A nanobody against the ATP-cone domain of 2-phosphoglycerate kinase

The surface covered by this nanobody was mostly helical and rich in glutamate and aspartate, with a few aliphatic and basic side chains among the acids. It belonged to the ATP-cone domain of 2-phosphoglycerate kinase from Methanopyrus kandleri. All structures and binding effects described here were computed, and none was measured.

Target sequence: RRIRVKSRHYEMPFSRGVLARSLTAIGVEPHKAYEIALKIKEELQDEGIEEISTDELADIIRTKLEEIDETLAERYELWRRIKKREE

Starting nanobody: AVQLQASGGGFVQPGGSLRLSCAASKNTFSRAAMGWFRQAPGKEREFVSAISDDGDDTYYADSVKGRFTISRDNSKNTVYLQMNSLRAEDTATYYCARPKLPYSRRLGLERRYSVWGQGTQVTVSS

Predicted complex (target, then binder):
Amino acid sequence: RRIRVKSRHYEMPFSRGVLARSLTAIGVEPHKAYEIALKIKEELQDEGIEEISTDELADIIRTKLEEIDETLAERYELWRRIKKREE
Amino acid sequence: AVQLQASGGGFVQPGGSLRLSCAASKNTFSRAAMGWFRQAPGKEREFVSAISDDGDDTYYADSVKGRFTISRDNSKNTVYLQMNSLRAEDTATYYCARPKLPYSRRLGLERRYSVWGQGTQVTVSS
Repeated sequence: RRIRVKSRHYEMPFSRGVLARSLTAIGVEPHKAYEIALKIKEELQDEGIEEISTDELADIIRTKLEEIDETLAERYELWRRIKKREE
Repeated sequence: AVQLQASGGGFVQPGGSLRLSCAASKNTFSRAAMGWFRQAPGKEREFVSAISDDGDDTYYADSVKGRFTISRDNSKNTVYLQMNSLRAEDTATYYCARPKLPYSRRLGLERRYSVWGQGTQVTVSS
């Protein structure tokens, strides 16, 4: 079953590749980045979540990074703020 | 890594009150739902109460409804469990936990939780 990601401007399917690329951009190893992306997808599916906002997804990502390494979570938050300014 | 610290347990007579606290060691940019579970000797761990990330939704096991109140202070990143009208059957080790997803909707299910605090002992005895 497909998970959809929404913002005010668009809606798209959840993509592990897109998520993993965001993680590699902040220094997560590619193999680990795909593992994290898969785990998030599986957890959303297990809860029956079919739709999520981009802000909610970002909160989930940051929470997972905090469980691994708080420095990664801080880098993700900074990267996301920069990305929002560019929009 | 995030760790949870539960505190506030102790010895109390039946009818007494205790307030438990649960704080995350570091969580400055994330807010998440939180749950309380308890385990008495020889019993399975059971759900007690949970609160949503914003505090707007609270959940209670039937055995504690009307006696326990869960709350949170997001300025302190702390969740509280006020336990009133305590009974001998409330004697247990109490654990706080954070779900795998901060927006989890099935907060009474133990398997939804991935980060667990150390327990705090509550003993209700004459």

Residues are numbered sequentially along each chain, without an antibody numbering scheme. Each round made one or two replacements in the incumbent, the best nanobody so far. CDR1, CDR2 and CDR3 are the nanobody's variable loops.

Round 1. Phe29 to Ala in CDR1 and Arg98 to Leu in CDR3 left predicted binding about the same. Neither the starting nanobody nor the variant could be placed reliably on the target, so no contacts explained why giving up a ring and a positive charge mattered so little. The start remained the incumbent.

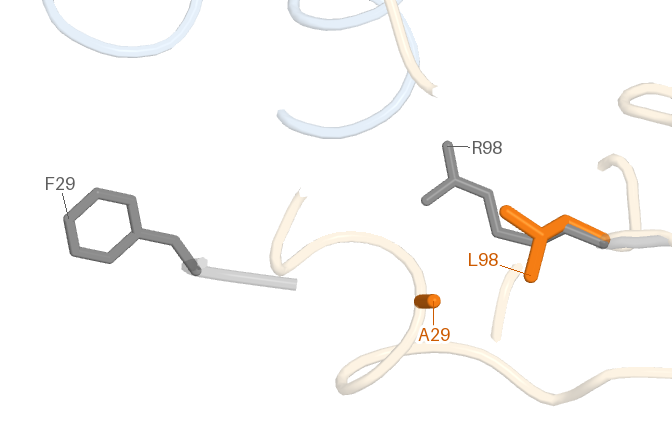
Phe29 to Ala and Arg98 to Leu, with old side chains in gray and new ones in orange; target residues, blue in the close-ups, are too distant to appear here. In every panel, a dashed line is a polar contact in that particular model; the description keeps to bonds found in a majority of the models.

Round 2. With Lys100 to Arg and Tyr103 to Gly, both in CDR3, predicted binding was weaker. The pair enlarged a positive side chain and exchanged a ring for backbone flexibility. With no dependable model of either complex, the cause was unclear, and the pair was dropped.

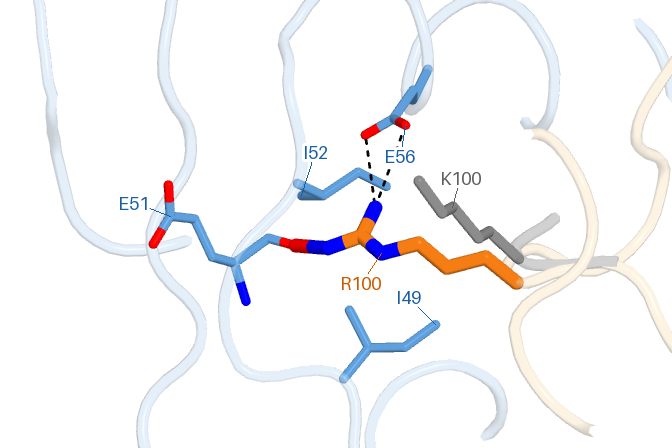
Lys100 to Arg, overlaid in the variant's pose, with target Ile49, Glu51, Ile52 and Glu56.

Round 3. Arg98 to Asn and Pro102 to Thr lowered predicted affinity. Both put small, neutral, polar residues into CDR3, one in place of a charge and one in place of a rigid ring. The binding position stayed uncertain, so the loss could not be traced to a contact.

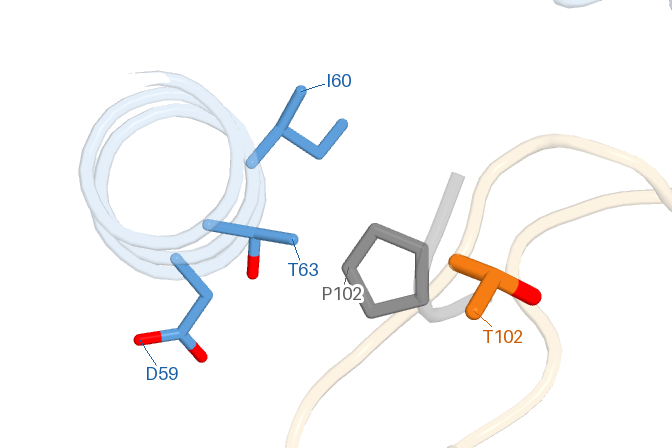
Pro102 to Thr, with target Asp59, Ile60 and Thr63.

Round 4. Pro102 to Ile, made alone, was expected to hurt. Again there were no trustworthy contacts to compare. Isoleucine is nonpolar but lacks the ring that restrains proline's backbone, so the loop may have depended on that restraint. Proline stayed.

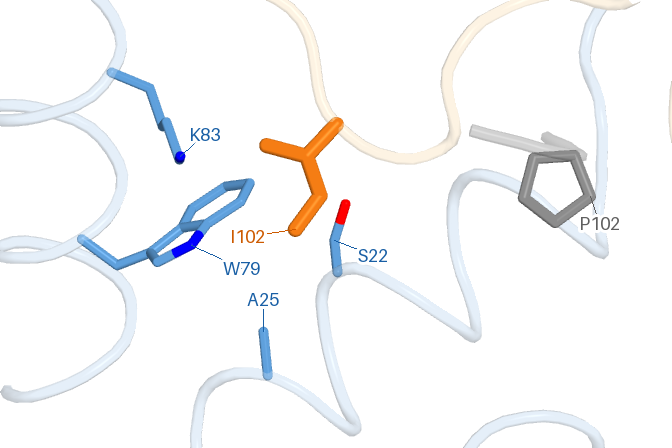
Pro102 to Ile, overlaid in the variant's pose, with target Ser22, Ala25, Trp79 and Lys83.

Round 5. Arg112 to Ala in CDR3 made predicted binding far stronger. The nanobody now had a well-defined position, in which Ala112 only grazed target Glu47. So small a contact seemed unlikely to supply the gain. More plausibly, the long arginine had obstructed the fit or disturbed the loop, even though its charge looked suited to an acidic surface. This variant became the incumbent.

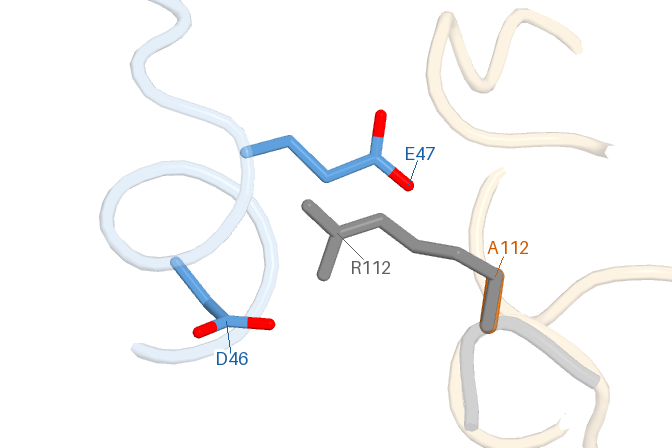
Arg112 to Ala, with target Asp46 and Glu47.

Round 6. After Ser104 to Gly in CDR3, predicted affinity was much lower. The serine had formed a hydrogen bond with target Glu47, and without it the nanobody could no longer be placed with confidence. Glycine has no hydroxyl to offer a carboxylate and also loosens the backbone, and either effect could have contributed.

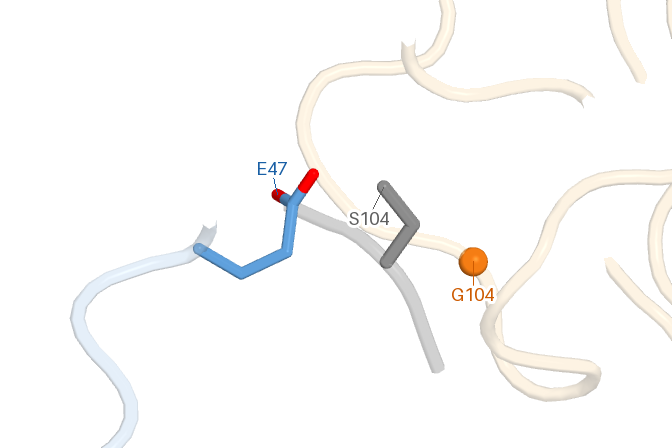
Ser104 to Gly, with target Glu47.

Round 7. Lys100 to Trp and Tyr103 to Leu were expected to hurt badly. In the incumbent, Lys100 lay against target Glu43, while Tyr103 rested on target Glu56 and Asp59 and hydrogen bonded to the latter. The variant had no clear binding position. Hydrophobic side chains probably made poor neighbors for these acids, although the two effects could not be separated.

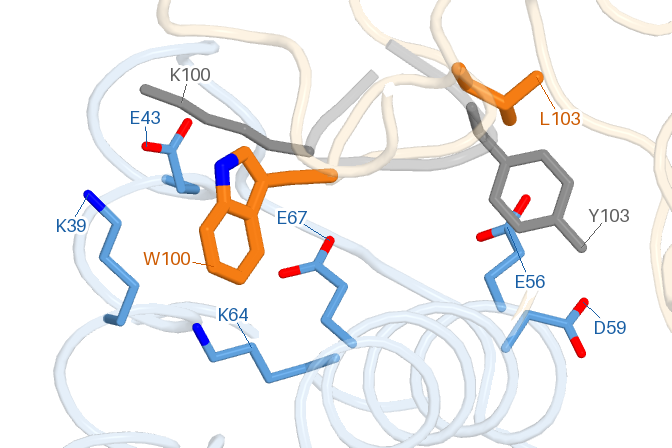
Lys100 to Trp and Tyr103 to Leu, with target residues including Glu43, Glu56 and Asp59.

Round 8. Ser104 to His and Arg105 to Lys, adjacent in CDR3, gave far weaker predicted binding. Both original residues had hydrogen bonded to target Glu47, Arg105 through its backbone, and the new complex was too uncertain to interpret. Since lysine retains both the charge and the backbone group, the bulky histidine was the likelier culprit, though it was not tested alone.

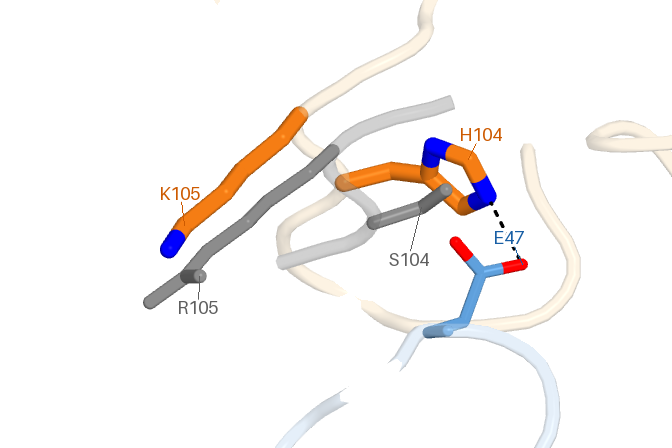
Ser104 to His and Arg105 to Lys, with target Glu47.

Round 9. Lys100 to Arg and Arg106 to Leu lowered predicted affinity. The incumbent's Arg106, in CDR3, had leaned on target Glu47 and hydrogen bonded to the backbone of target Asp46. The variant sat differently: position 100 went from touching target Glu43 to a salt bridge with target Glu56, and Leu106 met target Glu56 and Ile60. These attractive contacts apparently did not compensate for leaving the earlier arrangement.

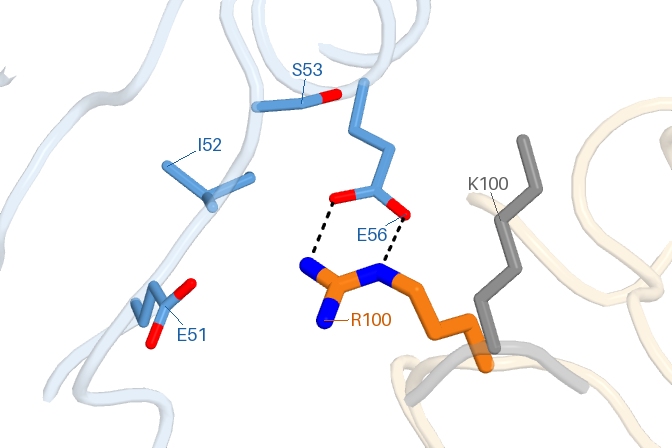
Lys100 to Arg, overlaid in the variant's pose, with target Glu51, Ile52, Ser53 and Glu56.

Round 10. With Arg106 to Gly and Ser114 to Met, both in CDR3, predicted binding was much weaker. Glycine removed the side chain that had reached target Asp46 and Glu47, and methionine removed the hydroxyl that had bonded to target Glu67. No reliable placement remained. Either loss, or the added flexibility of glycine, might have been responsible.

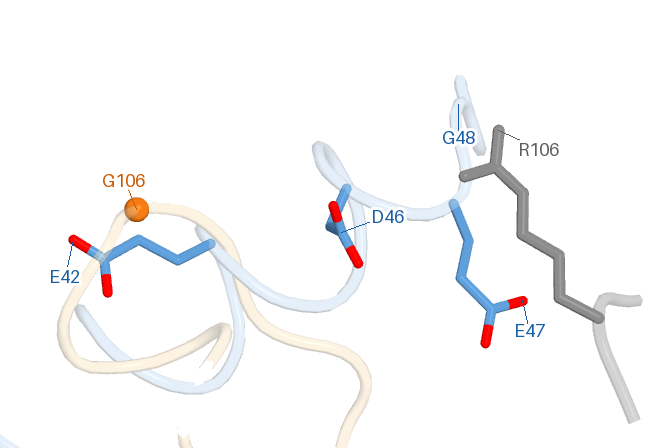
Arg106 to Gly, overlaid in the earlier design's pose, with target Glu42, Asp46, Glu47 and Gly48.

Round 11. Arg98 to Asn and Pro102 to Tyr sharply lowered predicted affinity. Arg98 had made a salt bridge with target Glu66 and pressed against target Thr63, hydrogen bonding to its backbone. Pro102 had nestled against target Asp59 and Ile60. The variant's contacts were uncertain, but a shorter, neutral asparagine could hardly have done the arginine's job, and tyrosine may have upset the shape set by proline.

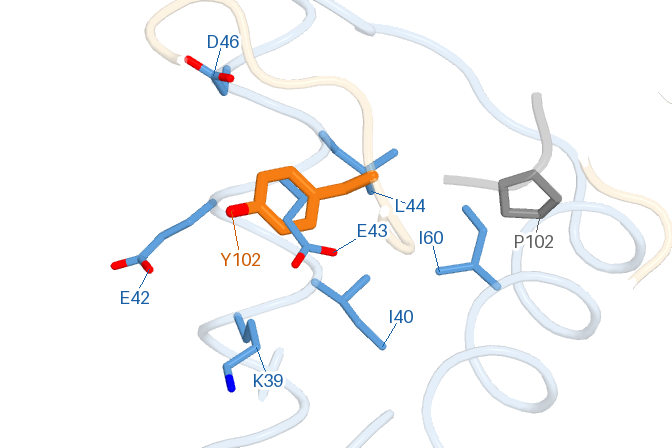
Pro102 to Tyr, overlaid in the earlier design's pose, with target residues including Glu43, Leu44 and Ile60.

Round 12. Thr28 to Asn in CDR1 and Leu101 to Met in CDR3 were expected to hurt. Thr28 had only brushed target Glu66, whereas Asn28 hydrogen bonded to target Glu74. Met101 kept the leucine's partners, target Glu43, Leu44, Glu47 and Ile60. Elsewhere, however, the salt bridge from nanobody Arg111 to target Asp46 disappeared, which may have outweighed the new bond. The design from round 5 remained the incumbent.

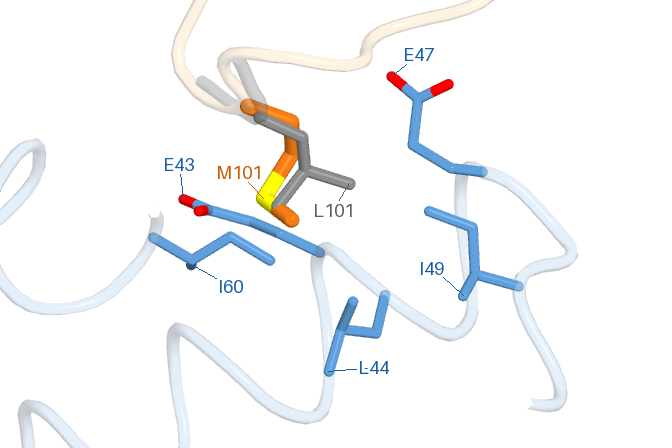
Leu101 to Met, with target Glu43, Leu44, Glu47, Ile49 and Ile60.

Round 13. Lys100 to Arg, this time alone, made predicted binding far weaker. The lysine had lain against target Glu43, while the arginine variant had no well-defined position. Positive charge was evidently not enough, and arginine's broad, flat tip may not have fitted where the slimmer lysine did. This replacement could therefore have contributed to the losses in rounds 2 and 9.

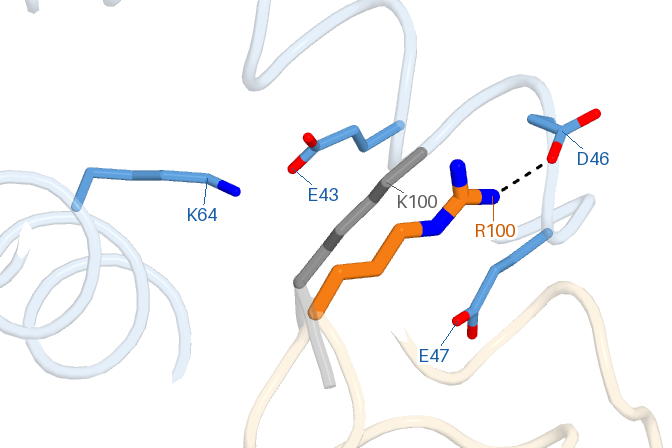
Lys100 to Arg, with target Glu43, Asp46, Glu47 and Lys64.

Round 14. For Ser30 to Arg in CDR1 with Ser104 to Asn in CDR3, predicted affinity was much lower. Ser30 had hydrogen bonded to target Arg62 and Glu66, and Ser104 to target Glu47. The variant could not be placed reliably. Arg30 might have been repelled by target Arg62, but this was also the third substitute for Ser104 to accompany a large loss, suggesting a need for serine's short hydroxyl there.

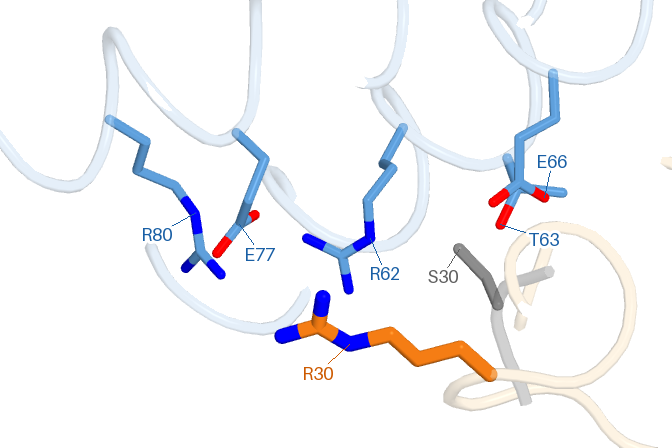
Ser30 to Arg, overlaid in the earlier design's pose, with target residues including Arg62 and Glu66.

Round 15. Asp53 to Ser in CDR2 and Arg106 to Ile in CDR3 were expected to help greatly. Position 53 had no consistent target contact before or after. Ile106 gave up the hydrogen bond to target Asp46 but stayed against target Glu47, and nanobody Arg105 gained contact with target Ile49. The branched isoleucine may have settled the loop, while removing aspartate may have eased long-range repulsion from the acidic surface. Neither could be credited alone, and both passed into the new incumbent.

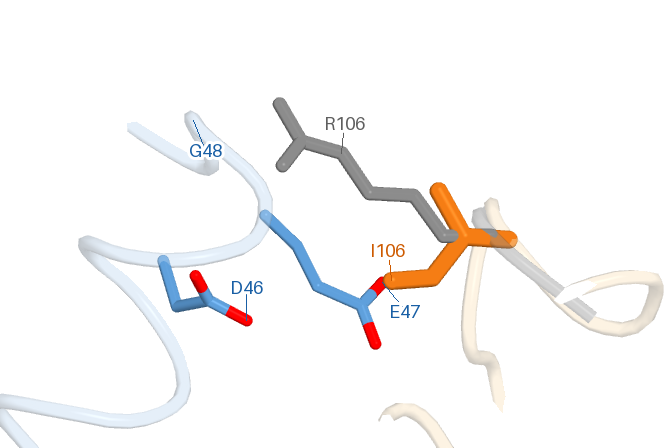
Arg106 to Ile, with target Asp46, Glu47 and Gly48.

Round 16. Arg31 to Asn in CDR1 and Tyr103 to Ile in CDR3 led to far weaker predicted binding. Arg31 had made only glancing contact with target Asp59, while Tyr103 had bonded to that residue and also touched target Glu56. The variant's placement was uncertain. Losing a positive charge and setting an aliphatic group beside two acids were both plausible costs, and neither replacement was kept.

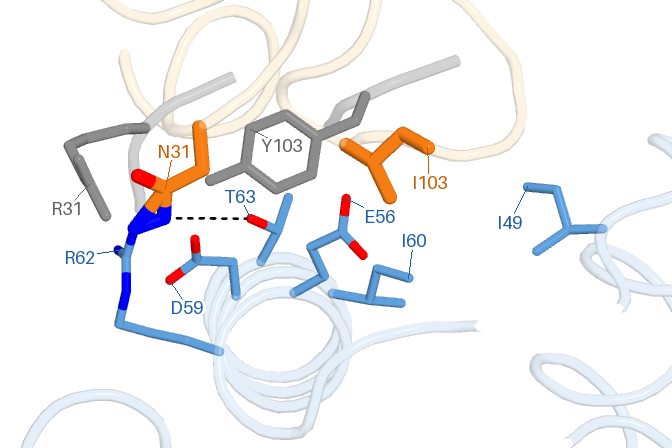
Arg31 to Asn and Tyr103 to Ile, with target residues including Glu56, Asp59 and Arg62.

Round 17. Lys26 to Arg in CDR1 and Tyr103 to Lys in CDR3 gave higher predicted affinity. Lys26 had scarcely reached target Glu70, whereas Arg26 lay against it and formed salt bridges with target Glu70 and Glu74. Lys103 lost the tyrosine's hold on target Asp59 and only skimmed target Glu56, though its charge may have suited the area. The new bridges offered the most visible explanation, but neither replacement was isolated. Both were kept.

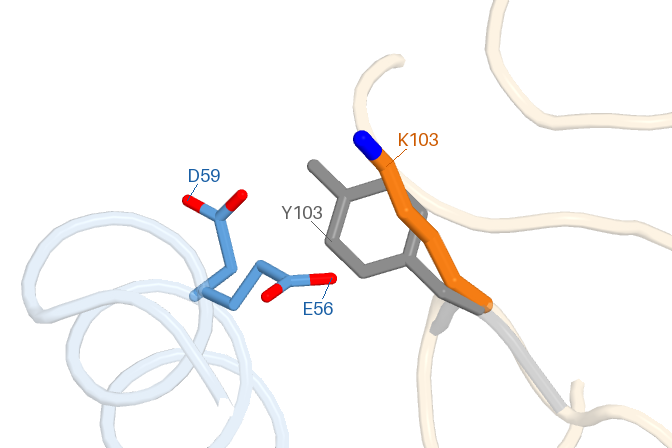
Tyr103 to Lys, with target Glu56 and Asp59.

The design from round 17 was the best overall, with a confidently modelled interface and far stronger predicted binding than the start. It carried Lys26 to Arg, Asp53 to Ser, Tyr103 to Lys, Arg106 to Ile and Arg112 to Ala.

Final nanobody: AVQLQASGGGFVQPGGSLRLSCAASRNTFSRAAMGWFRQAPGKEREFVSAISSDGDDTYYADSVKGRFTISRDNSKNTVYLQMNSLRAEDTATYYCARPKLPKSRILGLERAYSVWGQGTQVTVSS

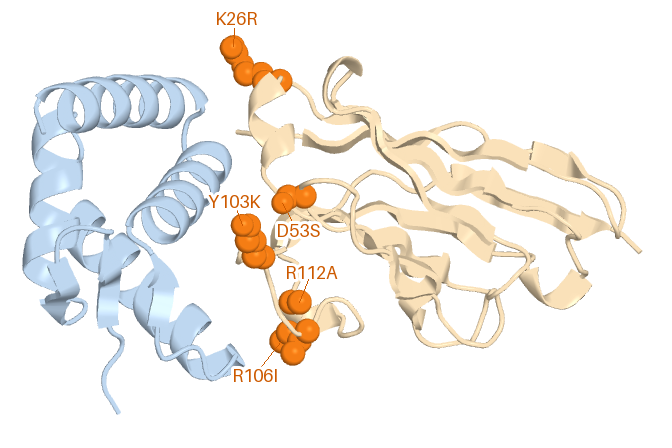
The final complex, with the target in pale blue, the nanobody in pale orange and side chains that differ from the start as orange spheres.

For this target, the predictions favored a compact nonpolar center surrounded by well-placed positive charges and hydrogen bond donors. Nanobody Leu101 and Pro102 formed that center, together covering target Leu44, Ile60 and their neighbors. Arginines at nanobody positions 26, 31, 98 and 111 made salt bridges to the target's acids, and position 100 favored lysine over arginine. Nanobody serines 25, 104 and 114 bonded to target Glu70, Glu47 and Glu67, respectively, with the evidence for serine strongest at 104. The nanobody's Arg105 backbone and Ile106 also held target Glu47, while its Val2 and Val115 lay against target Glu67. Some of these contacts, including those of nanobody positions 2, 25, 111 and 115, were never tested by replacement.

The predictions did not reward positive charge everywhere: they strongly preferred alanine to arginine at nanobody position 112. They also disfavored replacing its Pro102 or Ser104. At position 103, tyrosine and lysine were accommodated, while glycine, leucine and isoleucine appeared only in pairs with weaker predicted binding, making a long side chain with a polar tip the better-supported choice beside the target's acids.